Interviewer: An arginine on the target meets both chains of our starting antibody Fv. The target is a DUF3039 domain-containing protein from Actinomycetes, with this sequence: MEHELRAEYADGSSPDDIDPAVKTWHVVREGDGLTGMCGHELDPGAAVRSVDLWGTGKVPICHSCGALYLRESP

The starting heavy and light chains are: VH: EVQLVQSGAEVKKPGESLKISCKGSGYTFIAYWLGWVRQMPGKGLEWMGIILPYRGKTRYSPSFQGQVTISADKSITTAYLQWSSLKASDTAMYYCARVFSNYALNYWGQGTLVTVSS VL: DIVMTQTPLSSPVTLGQPASISCRSSQSLLDKLGVNHLSWLQQRPGQPPRLLIYDAINRASGVPDRFSGSGAGTDFTLKISRVEAEDVGVYYCMQTLQLPGTFGGGTKVEIK

Here is the predicted structure of the unmutated complex.
Amino acid sequence: MEHELRAEYADGSSPDDIDPAVKTWHVVREGDGLTGMCGHELDPGAAVRSVDLWGTGKVPICHSCGALYLRESP
Amino acid sequence: EVQLVQSGAEVKKPGESLKISCKGSGYTFIAYWLGWVRQMPGKGLEWMGIILPYRGKTRYSPSFQGQVTISADKSITTAYLQWSSLKASDTAMYYCARVFSNYALNYWGQGTLVTVSS
Amino acid sequence: DIVMTQTPLSSPVTLGQPASISCRSSQSLLDKLGVNHLSWLQQRPGQPPRLLIYDAINRASGVPDRFSGSGAGTDFTLKISRVEAEDVGVYYCMQTLQLPGTFGGGTKVEIK
Repeated sequence: MEHELRAEYADGSSPDDIDPAVKTWHVVREGDGLTGMCGHELDPGAAVRSVDLWGTGKVPICHSCGALYLRESP
Repeated sequence: EVQLVQSGAEVKKPGESLKISCKGSGYTFIAYWLGWVRQMPGKGLEWMGIILPYRGKTRYSPSFQGQVTISADKSITTAYLQWSSLKASDTAMYYCARVFSNYALNYWGQGTLVTVSS
Repeated sequence: DIVMTQTPLSSPVTLGQPASISCRSSQSLLDKLGVNHLSWLQQRPGQPPRLLIYDAINRASGVPDRFSGSGAGTDFTLKISRVEAEDVGVYYCMQTLQLPGTFGGGTKVEIK
């Protein structure tokens, strides 16, 4: 199962802005594009990043998504 | 599997209009930006623009702004590239591609050859 | 626009030998998260482009491990450790830090 990160933006930011502020990155199953593993609804235009950033400490991540992602990953 | 299937080759005359299509399947079409890339015969790749099908939001390269129209019909998971008046210099292969991490293009259509000649 | 300069323009290589392709950008491709926004694409003769490497170093799904990307900032390299017949084609680097995205001029890899 392929996964990706999608941005949840801070209040007052949107994916249409120049350099929008990301509040939290959620793990999404490929094909589910609008909903994080935790159930959070995401803007369809939200930035997409590789799951390789998950666990690096470089991005603010959704802890619920992280826990669920680990359970699906061997 | 993710697939982008483009409409067939076109042979046109200068001044004619044209709309070519790119149908996406195997993924949530509205959740991904989709881009168009031109390749003139024997030349490299040129980024034309992208669209977010959910809102119809577009971003064009300055070189293509006002020269083409990018659109989408999310009800049939299809994006479009169109010209109101073709020129011979529009002769090229046109690719659609799905946008991924930081605007990288991870799935590509097979291409649509457009030939414009008198 | 960010200008991308590829070298060499042509890389004839003996089968089984390595190939190395360079890409230089007119400004840094590093973002605030420490990721370089550089992709490598392969275009085999008569085929559409195919993503090989994203974020400068990551192989796309299904890409053989003989392909590797390296570099940061303004200088990037694609290496093919042992060129196979199927690797013939044109390779492009592409920056995606800023819109419009921009491509290098391409490097033709061919068997000599």

How do they fit together?

Designer: That arginine, target Arg49, touches heavy Ser101, heavy Asn102 and light Asp31. Numbering runs sequentially along each chain, without an antibody scheme. Every structure and outcome here comes from calculation rather than measurement.

Interviewer: Round one puts asparagine in place of heavy Leu52 and aspartate in place of light Leu33. What happens?

Designer: The heavy leucine, in CDR-H2, rests against target Pro44 and Gly45, and the light one, in CDR-L1, against target Val59. The pair gives a predicted gain and becomes the parent, the design that further mutations build on. Heavy Asn52 hydrogen-bonds to target Asp16, while light Asp33 keeps the valine contact and forms a salt bridge with target Arg49. Polar groups probably suit these charged neighbours, though neither mutation can be credited alone.

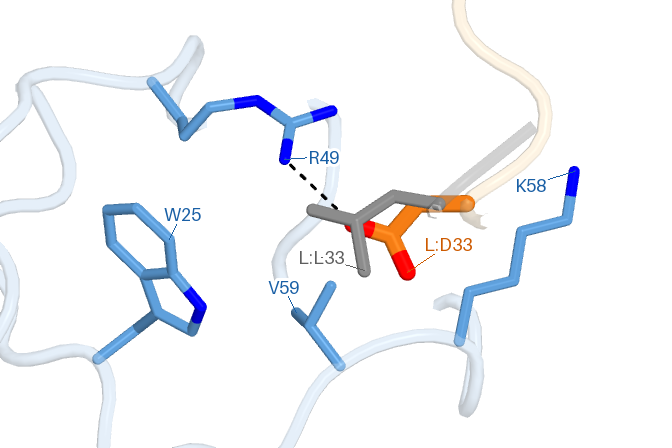
Aspartate (orange) in place of light Leu33 (gray), with target Trp25, Arg49, Lys58 and Val59 in blue. In every panel, a dashed line is a polar contact in that particular model; the text goes by what most predictions agree on, which may be fewer bonds.

Interviewer: What about proline in place of heavy Asn106?

Designer: This CDR-H3 asparagine has no lasting target contact, yet the mutation scores below the parent. Proline makes none either, and heavy Asn102 loses its hydrogen bond to target Arg49, perhaps because the constrained backbone shifts the loop.

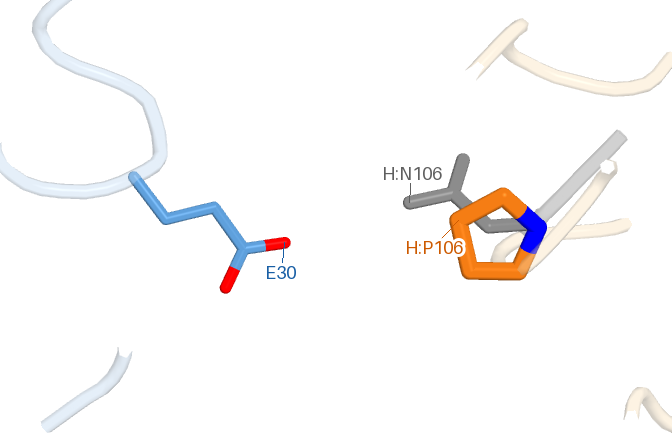
Proline in place of heavy Asn106, with target Glu30.

Interviewer: And tyrosine in place of heavy Phe100, with leucine in place of light Asn58?

Designer: The phenylalanine lies against target Val48, and the asparagine, in CDR-L2, hydrogen-bonds to target Asp52. The modelled interface improves, so both mutations carry forward. Tyrosine keeps the valine contact, while leucine only grazes target Ser50 and Asp52. These contacts don't explain the gain.

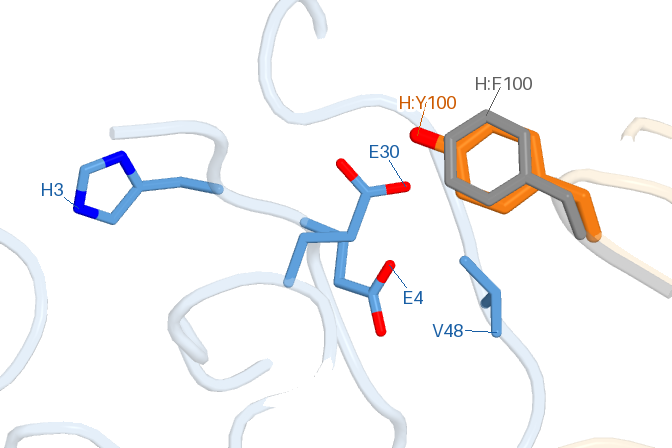
Tyrosine in place of heavy Phe100, with target His3, Glu4, Glu30 and Val48.

Interviewer: Round four has alanine in place of light Asp33 and serine in place of light Tyr54.

Designer: The aspartate contacts target Arg49 and Val59, and the framework tyrosine brushes target Ser50. The calculation disfavors the pair. Alanine just reaches target Lys58, and serine has no stable partner. Losing the salt bridge and valine packing may contribute.

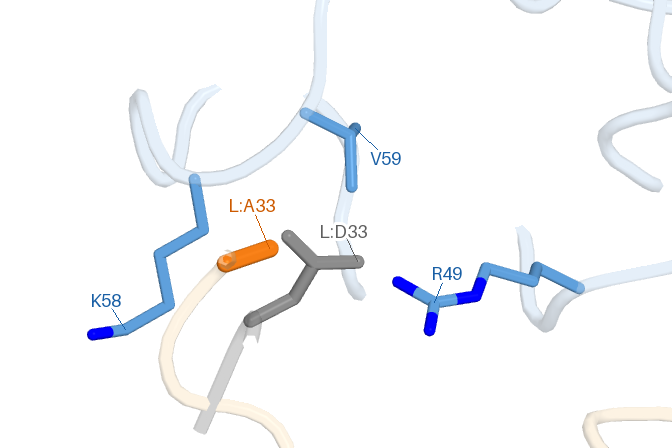
Alanine in place of light Asp33, with target Arg49, Lys58 and Val59.

Interviewer: How about histidine in place of heavy Arg59 and phenylalanine in place of heavy Tyr100?

Designer: The arginine hydrogen-bonds to target Asp16's backbone and leans on target Ile18; the tyrosine touches target Val48. The result is a predicted loss. Phenylalanine retains that packing, but histidine hardly reaches target Asp16. Its shorter reach is a plausible cause, though the missing tyrosine hydroxyl could also matter.

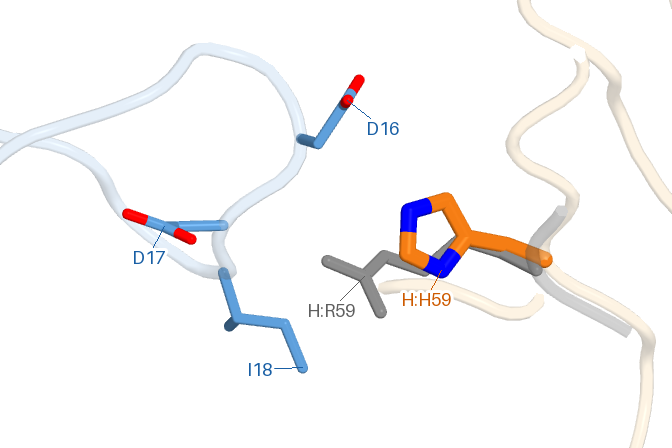
Histidine in place of heavy Arg59, with target Asp16, Asp17 and Ile18.

Interviewer: And arginine in place of heavy Tyr100?

Designer: Replacing the ring beside target Val48 is predicted to diminish binding sharply. Arginine still touches the valine and adds a salt bridge to target Glu4, but heavy Tyr32 loses target Val48 and heavy Ser101 loses its bond to target Ser50. An aromatic ring may organize this patch in a way a flexible, charged chain cannot.

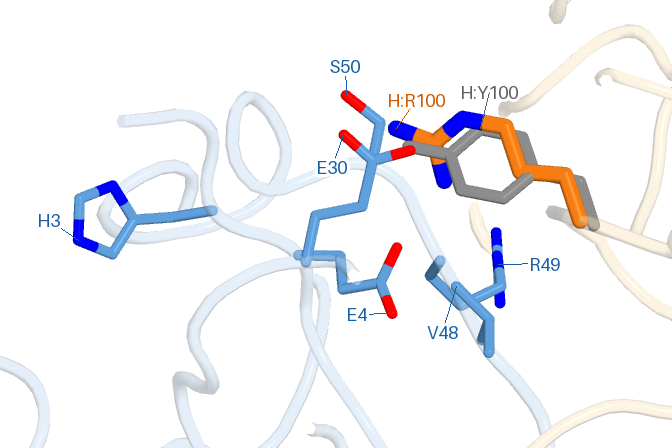
Arginine in place of heavy Tyr100, with target residues including Glu4, Val48 and Ser50.

Interviewer: Round seven puts histidine in place of heavy Tyr32.

Designer: This CDR-H1 tyrosine hydrogen-bonds to target Glu4 and lies against both it and target Val48. The modelled interface deteriorates. Histidine trades those contacts for a hydrogen bond to target Arg6, suggesting that the smaller, more polar ring fills the space less well.

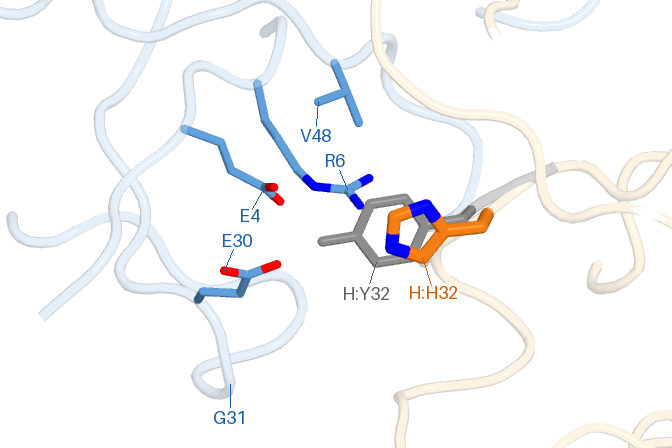
Histidine in place of heavy Tyr32, with target residues including Glu4, Arg6 and Val48.

Interviewer: What of leucine in place of heavy Tyr54 and arginine in place of heavy Ser101?

Designer: The tyrosine covers target Pro44; the serine sits against target Arg49 and bonds to target Ser50's backbone. This variant scores far below the parent. Its placement on the target is too uncertain to read contacts from. A bulky positive group beside target Arg49 might be responsible, but so might the lost ring.

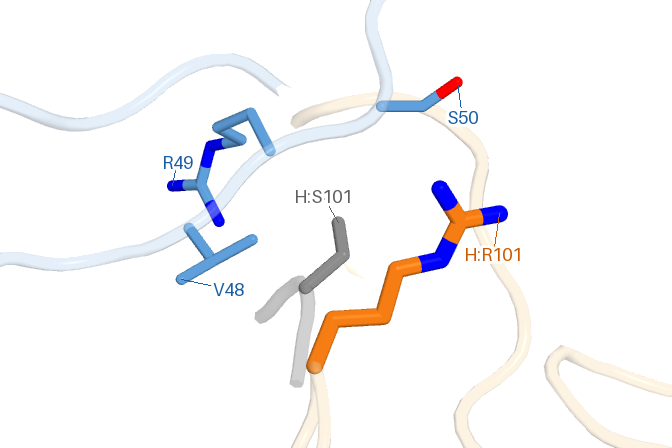
Arginine in place of heavy Ser101, with target Val48, Arg49 and Ser50.

Interviewer: And arginine in place of heavy Lys57?

Designer: The lysine, in CDR-H2, lies against target Asp16. The swap brings a predicted loss. Arginine keeps that contact, but heavy Trp33 loses its packing with target Asp16 and Gly45, possibly through crowding.

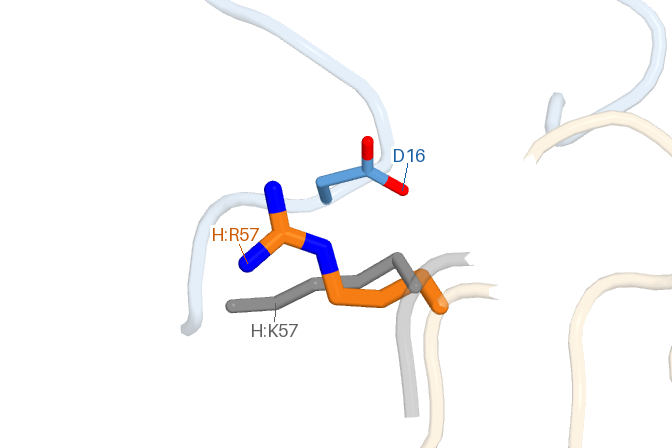
Arginine in place of heavy Lys57, with target Asp16.

Interviewer: Round ten has aspartate in place of light His37 and glutamate in place of light Tyr54.

Designer: The originals skim target Arg49 and Ser50, respectively. The pair is disfavored by the calculation. Neither acid finds a steady target partner, although light Lys32 gains a salt bridge to target Asp19. Unpaired charges near an interface may shed water without compensation.

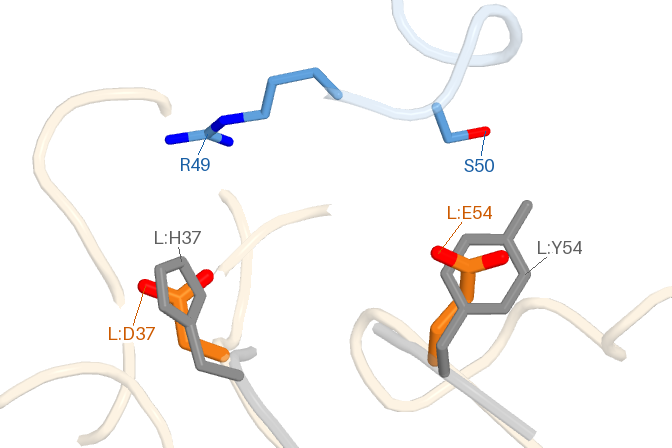
Glutamate in place of light Tyr54 and aspartate in place of light His37, with target Arg49 and Ser50.

Interviewer: What does isoleucine in place of light Asp31 do?

Designer: The aspartate forms a salt bridge with target Arg49. The mutation is predicted to diminish binding. Isoleucine makes no lasting target contact, presumably because a hydrocarbon cannot replace that charge pairing.

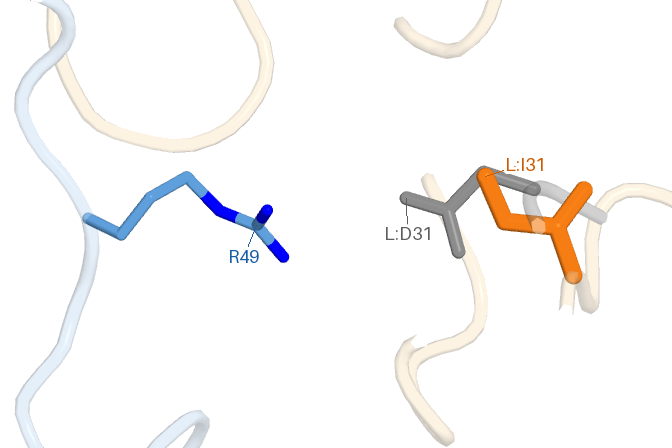
Isoleucine in place of light Asp31, with target Arg49.

Interviewer: And glutamate in place of light Asp31?

Designer: Starting from the same salt bridge, this too scores below the parent. Glutamate keeps the charge but doesn't hold target Arg49, so side-chain length appears to matter as well.

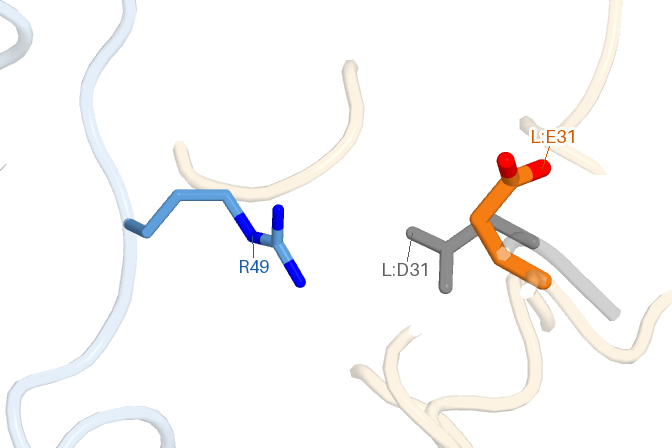
Glutamate in place of light Asp31, with target Arg49.

Interviewer: Round thirteen puts histidine in place of heavy Tyr27 and glutamine in place of light Asp33.

Designer: The tyrosine has no stable target contact; the aspartate meets target Arg49 and Val59. The prediction is about level, and the parent stays. Histidine also lacks a partner. Glutamine hydrogen-bonds to target Arg49, touches target Lys58 and Val59, and bonds to that lysine through its own backbone. These contacts may compensate for the salt bridge.

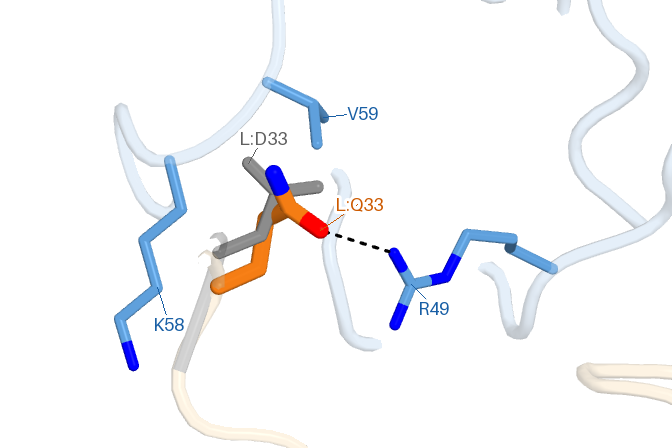
Glutamine in place of light Asp33, with target Arg49, Lys58 and Val59.

Interviewer: How about threonine in place of heavy Lys57?

Designer: The lysine rests on target Asp16 without a salt bridge. Threonine is predicted to boost binding and joins the parent. It keeps the packing and adds a hydrogen bond to that aspartate, against which heavy Asn52 now also settles. A short, well-placed hydroxyl seems to outweigh losses elsewhere, including heavy Arg55's salt bridge to target Asp43.

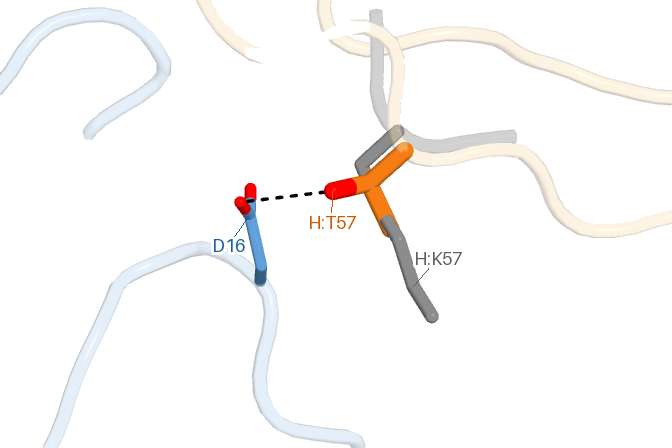
Threonine in place of heavy Lys57, with target Asp16.

Interviewer: And arginine in place of both heavy Thr57 and light Leu58?

Designer: The threonine bonds to target Asp16, and the leucine now lies against target Asp52. The predicted loss is large. Light Arg58 gains a salt bridge to target Asp52, but heavy Arg57 lacks threonine's hydrogen bond, and heavy Trp33 again loses packing. The resemblance to round nine points to the heavy mutation, without clearing the light one.

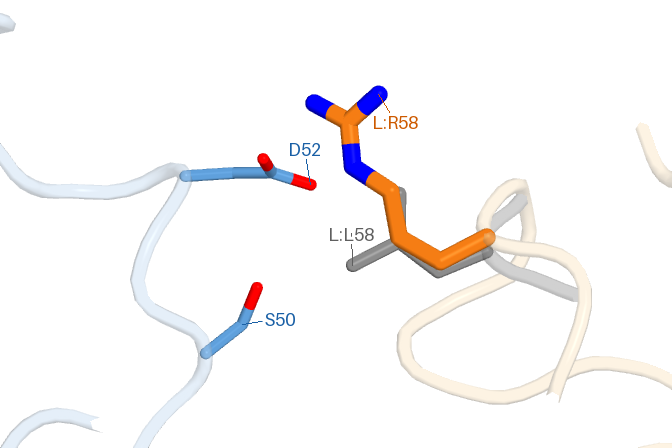
Arginine in place of light Leu58, with target Ser50 and Asp52.

Interviewer: Round sixteen has phenylalanine in place of heavy Tyr32 and valine in place of light Leu58.

Designer: The tyrosine contacts target Glu4 and Val48, and the leucine target Asp52. The variant scores about even with the parent, which is retained. Phenylalanine sits against target Arg6 and Val48, while valine only brushes target Asp52. Heavy Tyr100 picks up a hydrogen bond to target Glu4, perhaps covering for the missing hydroxyl.

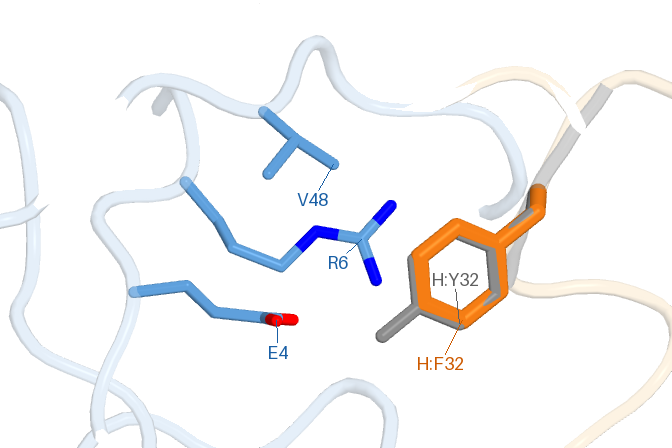
Phenylalanine in place of heavy Tyr32, with target Glu4, Arg6 and Val48.

Interviewer: What about glycine in place of heavy Ser101?

Designer: The serine nestles against target Val48 and Arg49 and bonds to target Ser50's backbone. The modelled interface deteriorates markedly. Glycine makes only a backbone hydrogen bond with target Val48, and heavy Asn102 loses its own bond there. The serine probably holds CDR-H3 in register.

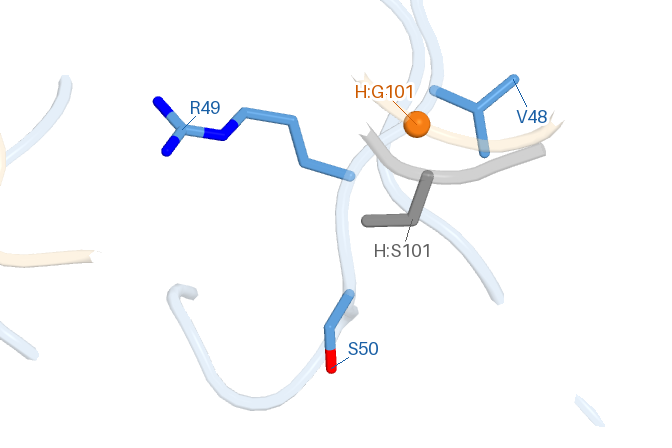
Glycine in place of heavy Ser101, with target Val48, Arg49 and Ser50.

Interviewer: Which design comes out best overall?

Designer: The parent from round fourteen, which scores far above the start and has a confidently predicted interface. It carries heavy Asn52, Thr57 and Tyr100, with light Asp33 and Leu58: VH: EVQLVQSGAEVKKPGESLKISCKGSGYTFIAYWLGWVRQMPGKGLEWMGIINPYRGTTRYSPSFQGQVTISADKSITTAYLQWSSLKASDTAMYYCARVYSNYALNYWGQGTLVTVSS VL: DIVMTQTPLSSPVTLGQPASISCRSSQSLLDKDGVNHLSWLQQRPGQPPRLLIYDAILRASGVPDRFSGSGAGTDFTLKISRVEAEDVGVYYCMQTLQLPGTFGGGTKVEIK

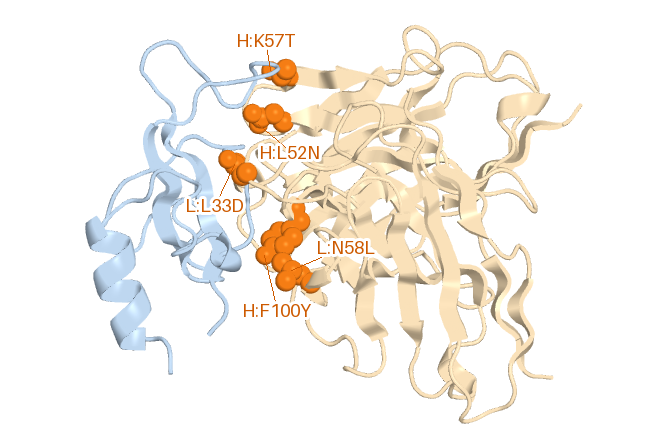
The final complex, with the target pale blue, the binder pale orange and side chains that differ from the start as orange spheres.

Interviewer: So what does this target want from a binder?

Designer: Around target Arg49, the predictions favor aspartate at light 31, aspartate or possibly glutamine at light 33, and heavy Ser101 and Asn102 bonding to the neighbouring target backbone. Beside target Val48, they favor six-membered aromatic rings at heavy 32 and 100. At target Asp16, they favor short hydrogen-bond donors at heavy 52 and 57, flanked by heavy Trp33 and Arg59.

They disfavor arginine at heavy 57 or 100, histidine at heavy 32, glycine at heavy 101 and proline at heavy 106. Although the site is rich in acidic residues, a new salt bridge does not ensure a predicted gain when the surrounding packing and hydrogen bonds give way.